The target was a bacterial response regulator transcription factor, or possibly one domain of it.

Target sequence: MPEYLLLATDDDRQAEEVEATLARATTVVRRVRTGAEVRRECEQSLPDLVLLDLQIGNQGGMAVCMDLRLEEGAGRLGHVPVLMLLDRRPDVFLAKRSGAEGWLIKPLDSIRLRQAARALLAGDTYHDATGAPPPDTPARPEAPATDAEVG

Starting binder sequence: SPGRPLTPAEIAQLEDDAAHVAETYLRYLASSERGRRLFRLAARGDREAYNRLRTAAFPFMGEYGAGRTDQARRIIRRIAGERFDRFVARFRQ

Structure prediction before any mutation:
Amino acid sequence: MPEYLLLATDDDRQAEEVEATLARATTVVRRVRTGAEVRRECEQSLPDLVLLDLQIGNQGGMAVCMDLRLEEGAGRLGHVPVLMLLDRRPDVFLAKRSGAEGWLIKPLDSIRLRQAARALLAGDTYHDATGAPPPDTPARPEAPATDAEVG
Amino acid sequence: SPGRPLTPAEIAQLEDDAAHVAETYLRYLASSERGRRLFRLAARGDREAYNRLRTAAFPFMGEYGAGRTDQARRIIRRIAGERFDRFVARFRQ
Repeated sequence: MPEYLLLATDDDRQAEEVEATLARATTVVRRVRTGAEVRRECEQSLPDLVLLDLQIGNQGGMAVCMDLRLEEGAGRLGHVPVLMLLDRRPDVFLAKRSGAEGWLIKPLDSIRLRQAARALLAGDTYHDATGAPPPDTPARPEAPATDAEVG
Repeated sequence: SPGRPLTPAEIAQLEDDAAHVAETYLRYLASSERGRRLFRLAARGDREAYNRLRTAAFPFMGEYGAGRTDQARRIIRRIAGERFDRFVARFRQ
């Protein structure tokens, strides 16, 4: 059966790049333009992977990813891996706190995009190191943010 | 932790990065109906709503600054405060 990828972005050139790289006879790429459409599409047919622009309009990628995880935890939705598409290295912090399995830092290229998609489809993670400082900083535990403070 | 002073270029970059992270998190807080109500109340001067939103936003930005130098953490906290107040003000309109 073909793989089903859901791409959430309001950037047409980004969508063209993703489709050109990942759409094949064995892989269908469906695109939505707003964050609100992501949950709706997942409820109708769960993708094998969501590629999610952090800065997508309407709801935003952080809210979308956290919502998918809440729905999964409540048993209303199956698990779907999320690959977050980020504008800048500091956005890695937001992607981690959202529960995404992987991220890519723009500009995208076909090599990293294929590698990340393959990794997440296989149940692995993909942590793009583009622009990361050399490893001499101590690792620290990541704690998830709660949205209970405002909800 | 203490460290070498940041250059002006490094300070400017950190300010821009911190502003971007803070703004993105504030949009997340405002993505729910309850969050939007709290921002509207805070914009009208409701102290409880303002403090609840601060209690969500400032620990988050504190975690963003964790492990950085004292100078960097002070910059992040200053930017978080400026962007928080600017974001609240947008709900007056």

The site combined a largely hydrophobic helical surface (Met62, Ala63, Met66, Pro90, Phe93, Leu94) with the charged helical residues Asp91 and Arg97. Nearby loops supplied Leu54, Gln55, Gln59 and Arg88. The starting binder, a 93-residue minibinder, met this surface with its first and third helices. All structures and binding outcomes here were computed, with no experimental measurements behind them.

## Step 1: Tyr25Glu

With Tyr25Glu in the binder, predicted binding went down sharply. Tyr25, on the first helix, had rested against the target's Met62, and the variant could not be placed reliably. A short, charged side chain was probably a poor partner for the nonpolar methionine. The starting binder remained the working design.

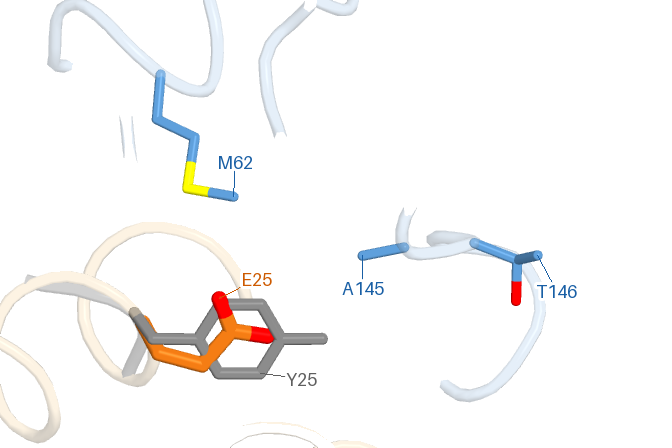
Tyr25Glu laid onto the earlier pose near the target's Met62, with the old side chain gray, the new one orange and target residues blue. Only one of the repeated predictions is pictured each time, with dashes for its possible hydrogen bonds; only those that persist from model to model count as bonds in the text.

## Step 2: Phe60Val

In the presence of Phe60Val, modelled binding appeared enhanced. On the third helix, Phe60 had touched the target's Met62, Phe93, Leu94 and Arg97, while valine kept only Phe93 and Arg97. The pose shifted: binder Val21 gained target Phe93 and binder Tyr25 gained target Leu94, though binder Thr24 lost its hydrogen bond to target Gln55. The smaller side chain may have let the first helix settle more closely. The replacement was carried forward.

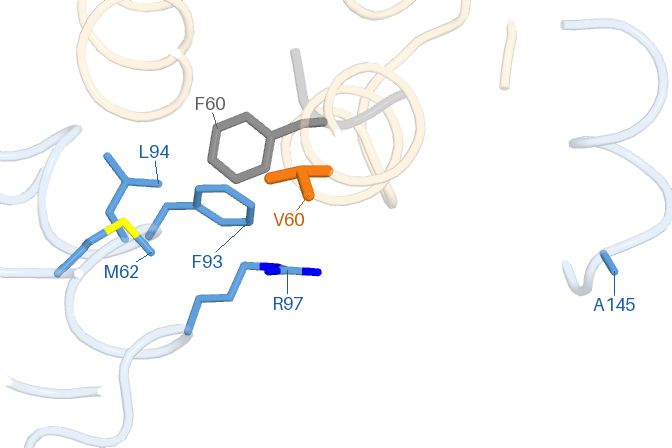
Phe60Val with the target's Met62, Phe93, Leu94 and Arg97.

## Step 3: Glu63Asp

The sequence containing Glu63Asp was predicted to bind about as tightly as the working design. Both acids, on the third helix, lay against the target's Phe93 and formed a salt bridge with its Arg97. A shift in pose may have made up for aspartate's shorter reach. Glu63 stayed.

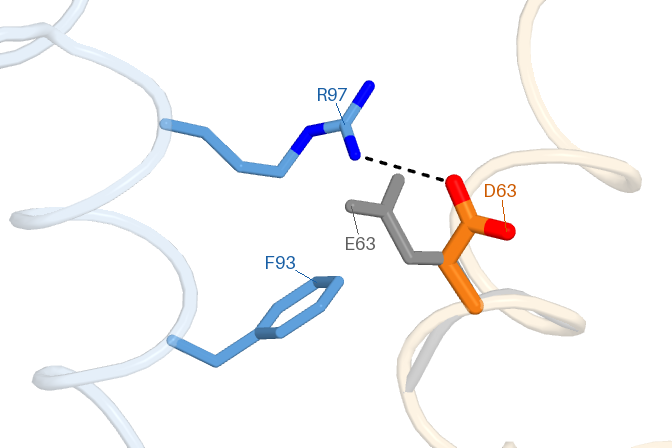
Glu63Asp with the target's Phe93 and Arg97, the old binder laid onto the new pose.

## Step 4: Thr24Ile

By the model's reckoning, the Thr24Ile variant was a weaker binder than the working design. Thr24, on the first helix, had hydrogen-bonded to the target's Gln59 and touched its Leu94. Isoleucine, which has no hydroxyl, lay against the target's Ala63, Met66 and Asp67 in a different pose. Losing the polar contact may have let the binder move, and the replacement was not kept.

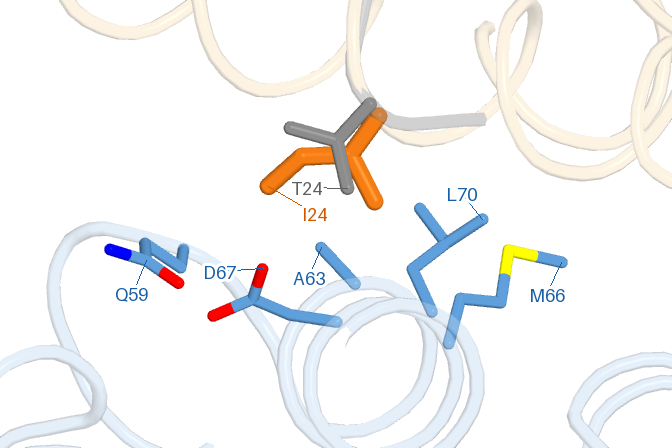
Thr24Ile with the target's Gln59, Ala63, Met66 and Asp67, the old binder laid onto the new pose.

## Step 5: Asp16Glu and Tyr25Val

Against the target, Asp16Glu with Tyr25Val made for a much worse predicted binder. On the first helix, Asp16 had formed a salt bridge with the target's Arg88, and Tyr25 had covered its Met62 and Leu94. No dependable pose emerged. Glutamate kept the charge while valine gave up the ring, so lost packing was a plausible cause, consistent with step 1, but the two effects could not be separated. Both were dropped.

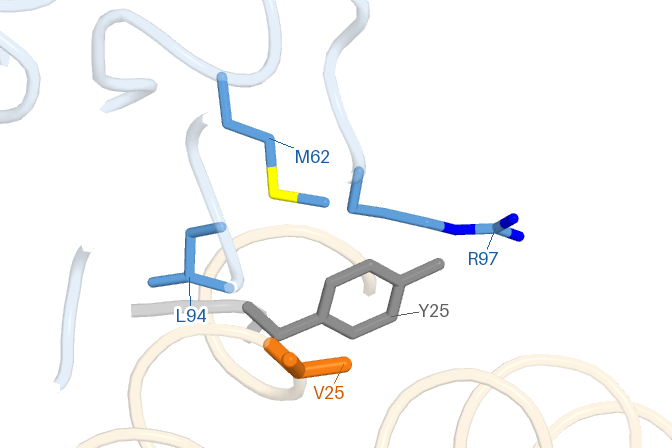
Tyr25Val with the target's Met62, Leu94 and Arg97.

## Step 6: Tyr64Asn

Applied to the working design, Tyr64Asn strongly disfavored predicted binding. Tyr64, on the third helix, had leaned on the target's Phe93, and the variant found no reliable placement. Small, polar asparagine presumably could not replace the contact between aromatic side chains. Tyr64 stayed.

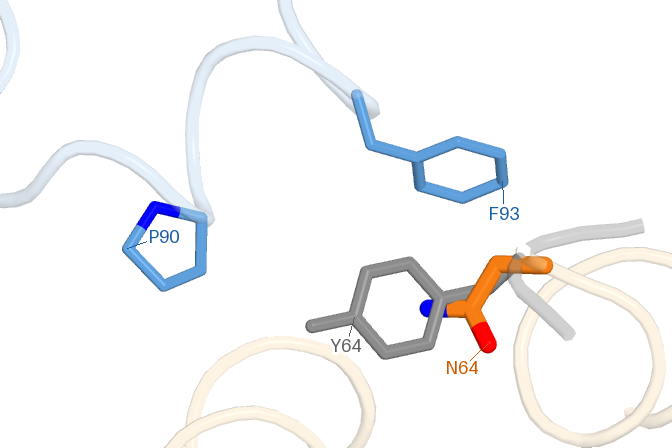
Tyr64Asn laid onto the earlier pose, with the target's Pro90 and Phe93.

## Step 7: Gly67Asp

When Gly67Asp was made, predicted binding went up. Gly67, in the loop after the third helix, had only grazed the target's Glu142, and aspartate held no lasting contact with the target. The contacts did not explain the gain, although replacing glycine can restrict a loop's flexibility. The binder's Asp67 joined the working design.

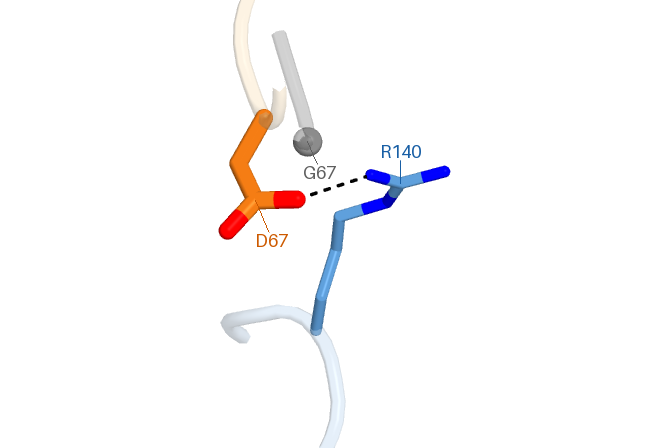
Gly67Asp with the target's Arg140.

## Step 8: Glu63Asp

In the presence of Glu63Asp, now alongside Gly67Asp, modelled binding appeared diminished. As in step 3, the pose shifted while the contacts with the target's Phe93 and Arg97 survived. Those contacts did not explain why a previously neutral replacement now carried a cost, and its effect seemed to depend on the surrounding sequence. Glu63 was retained.

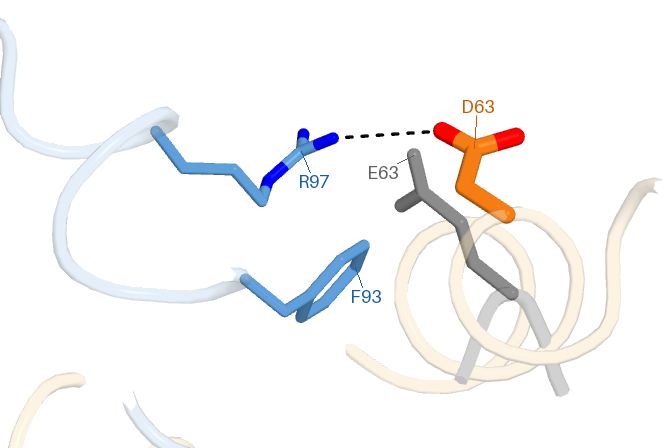
Glu63Asp with the target's Phe93 and Arg97.

## Step 9: Thr24Ile and Ala66Tyr

The sequence containing Thr24Ile and Ala66Tyr was predicted to bind far more loosely. In the current working design, Thr24 touched the target's Leu54 and Leu94 and hydrogen-bonded to its Gln55. Isoleucine again ended up against the target's Ala63, Met66 and Asp67 in another pose. Binder Ala66, on the third helix, had made no stable contact, and tyrosine only brushed the target's Gln55, Arg88 and Asp91. The new ring apparently offered little to offset the rearrangement. Neither replacement was kept.

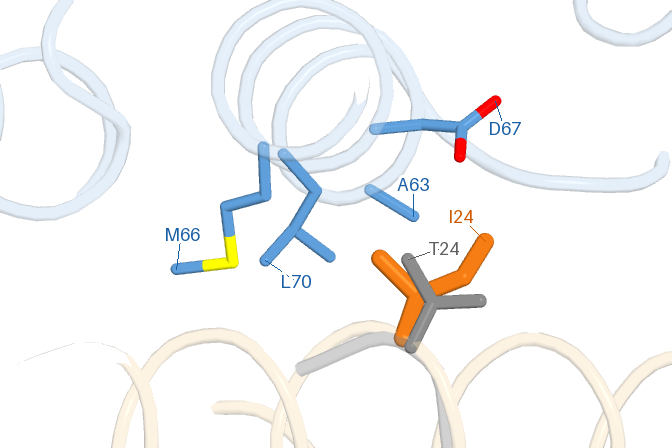
Thr24Ile with the target's Ala63, Met66 and Asp67, the old binder laid onto the new pose.

## Step 10: Thr24Ile and Arg68Tyr

By the model's reckoning, the variant with Thr24Ile and Arg68Tyr was a stronger binder than the working design. This time isoleucine stayed against the target's Leu54, Gln55 and Leu94, giving up threonine's hydrogen bond. In the binder's loop, Arg68 had lacked a steady partner, whereas tyrosine lay against the target's Ala139 and Arg140 and hydrogen-bonded to the latter.

The pose shifted, bringing the binder's Arg4, Leu6 and Glu10 onto target Pro138, while binder Val21 left target Phe93. The added loop contacts may have held isoleucine where its nonpolar surface suited the leucines. Tyr68 was never tested alone, so the gain belonged to the pair, and both were carried forward.

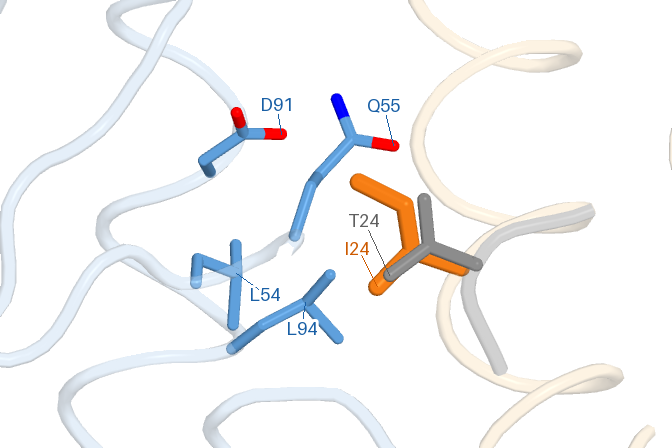
Thr24Ile with the target's Leu54, Gln55, Asp91 and Leu94.

## Step 11: Leu6Met and Ile24Glu

Against the target, Leu6Met with Ile24Glu made for a far worse predicted binder. Leu6, in the binder's opening loop, had touched the target's Pro138 and Ala139, and methionine kept only Ala139. Glu24 hydrogen-bonded to the target's Gln55 and still met its Leu94, but lost its Leu54. A charge beside leucine and thinner loop packing could both have contributed. Both replacements were dropped.

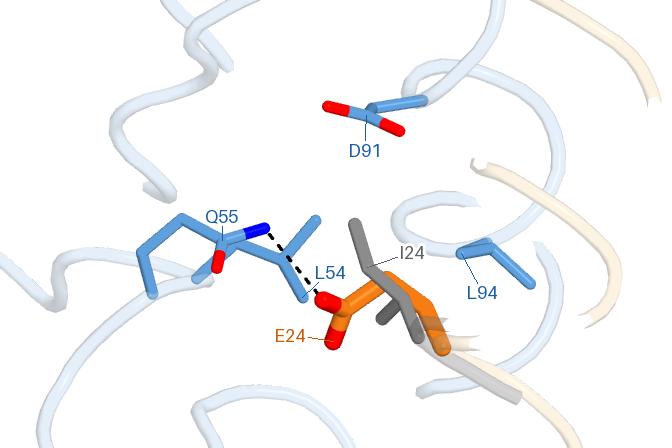
Ile24Glu with the target's Leu54, Gln55, Asp91 and Leu94.

## Step 12: Asp16Ile and Tyr28Pro

Applied to the working design, Asp16Ile with Tyr28Pro heavily disfavored predicted binding, and no trustworthy pose remained. Isoleucine could not reproduce Asp16's salt bridge to the target's Arg88. Proline removed the ring that had covered the target's Met62, Ala63 and Met66, and may have distorted the first helix. Either could have been enough, and neither was kept.

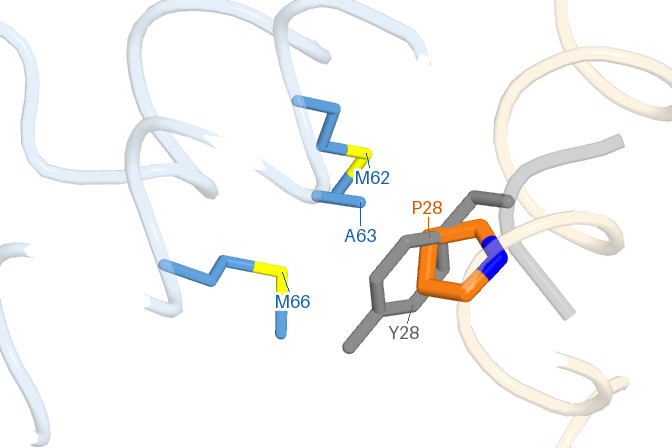
Tyr28Pro with the target's Met62, Ala63 and Met66.

## Step 13: Ser1Thr and His20Gly

With Ser1Thr and His20Gly in the binder, predicted binding fell steeply. Ser1, at the chain's tip, had touched the target's Pro141. His20, on the first helix, had rested on the target's Arg88 and hydrogen-bonded to its Asp91. The binder took a different pose, in which neither new residue kept a stable contact. Glycine, which lacks a side chain and tends to loosen helices, was the likelier cause, though it was not tested alone. The working design stood.

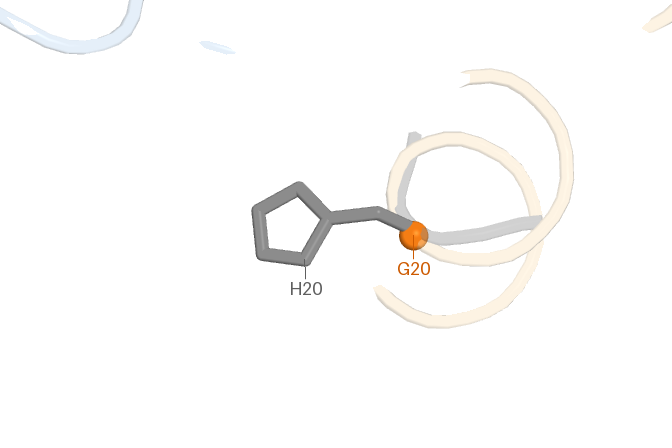
His20Gly, the old binder laid onto the new pose, with no target residue near enough to draw.

## Step 14: Tyr64Trp and Tyr68Trp

In the presence of Tyr64Trp and Tyr68Trp, modelled binding appeared diminished. Trp64 kept tyrosine's contacts with the target's Pro90 and Phe93 and added a hydrogen bond to the Pro90 backbone. Trp68, however, left the target's Ala139 and Arg140 for its Pro141 and Glu142, losing the hydrogen bond. As the pose shifted, the binder's Arg4, Leu6 and Glu10 came off target Pro138. The larger rings together seemed to upset the fit against this loop, and both tyrosines stayed.

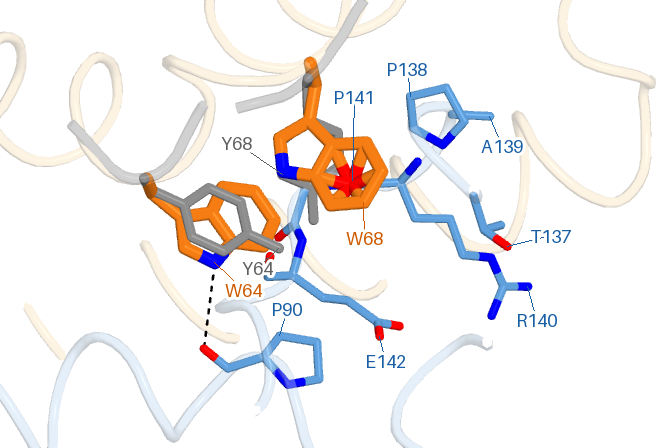
Tyr64Trp and Tyr68Trp with the target's Pro90, Phe93 and Thr137 through Glu142.

## Step 15: Ile24Met

The sequence containing Ile24Met was predicted to bind more loosely. Methionine kept the target's Leu94 but lost its Leu54 and Gln55. Binder Val21 regained target Phe93, while binder Tyr64 lost target Pro90. A flexible, unbranched chain probably filled this spot less well than isoleucine, which stayed.

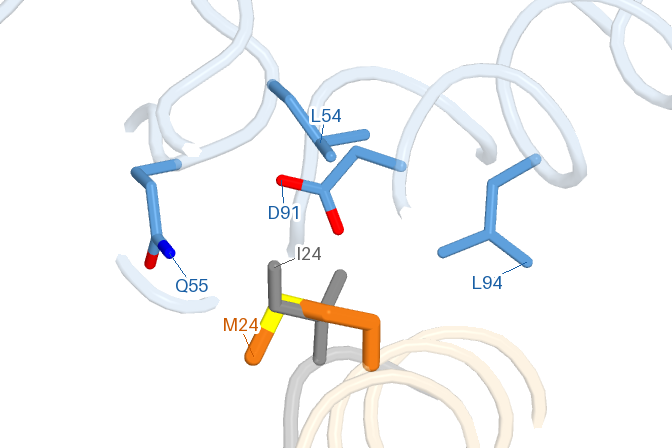
Ile24Met with the target's Leu54, Gln55, Asp91 and Leu94.

## The final design

The best design came from step 10 and carried Thr24Ile, Phe60Val, Gly67Asp and Arg68Tyr. It was predicted to bind far better than the start, with a confidently modelled interface.

Final sequence: SPGRPLTPAEIAQLEDDAAHVAEIYLRYLASSERGRRLFRLAARGDREAYNRLRTAAFPVMGEYGADYTDQARRIIRRIAGERFDRFVARFRQ

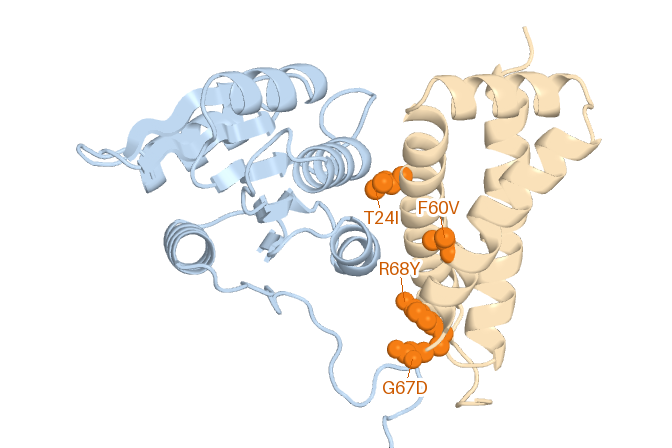
The final complex, with the target pale blue, the binder pale orange and the side chains that differ from the start as orange spheres.

## What the predictions favored

The predictions favored a hydrophobic center built from binder tyrosines: Tyr25 on the target's Met62 and Leu94, Tyr28 on its Met62, Ala63 and Met66, and Tyr64 on its Pro90 and Phe93. At binder position 60, compact valine did better than phenylalanine. At 24, isoleucine suited the target's Leu54 and Leu94, but was favored only together with Tyr68, which engaged the target's Ala139 and Arg140. Aspartate was preferred to glycine at binder position 67, for no clear reason.

Around this center, the favored design kept polar partners. Binder Asp16 and Asp17 paired with target Arg88, binder His20 with target Asp91, binder Arg27 with target Gln55, and binder Glu63 with target Arg97. Of these, only Glu63 was varied alone, and shortening it never helped.

The predictions argued against small or charged side chains in place of the central tyrosines, and against methionine in place of Ile24. Glutamate at 24, glycine at 20, proline at 28 and tryptophans at 64 and 68 also looked best avoided, though each was seen only in a paired replacement.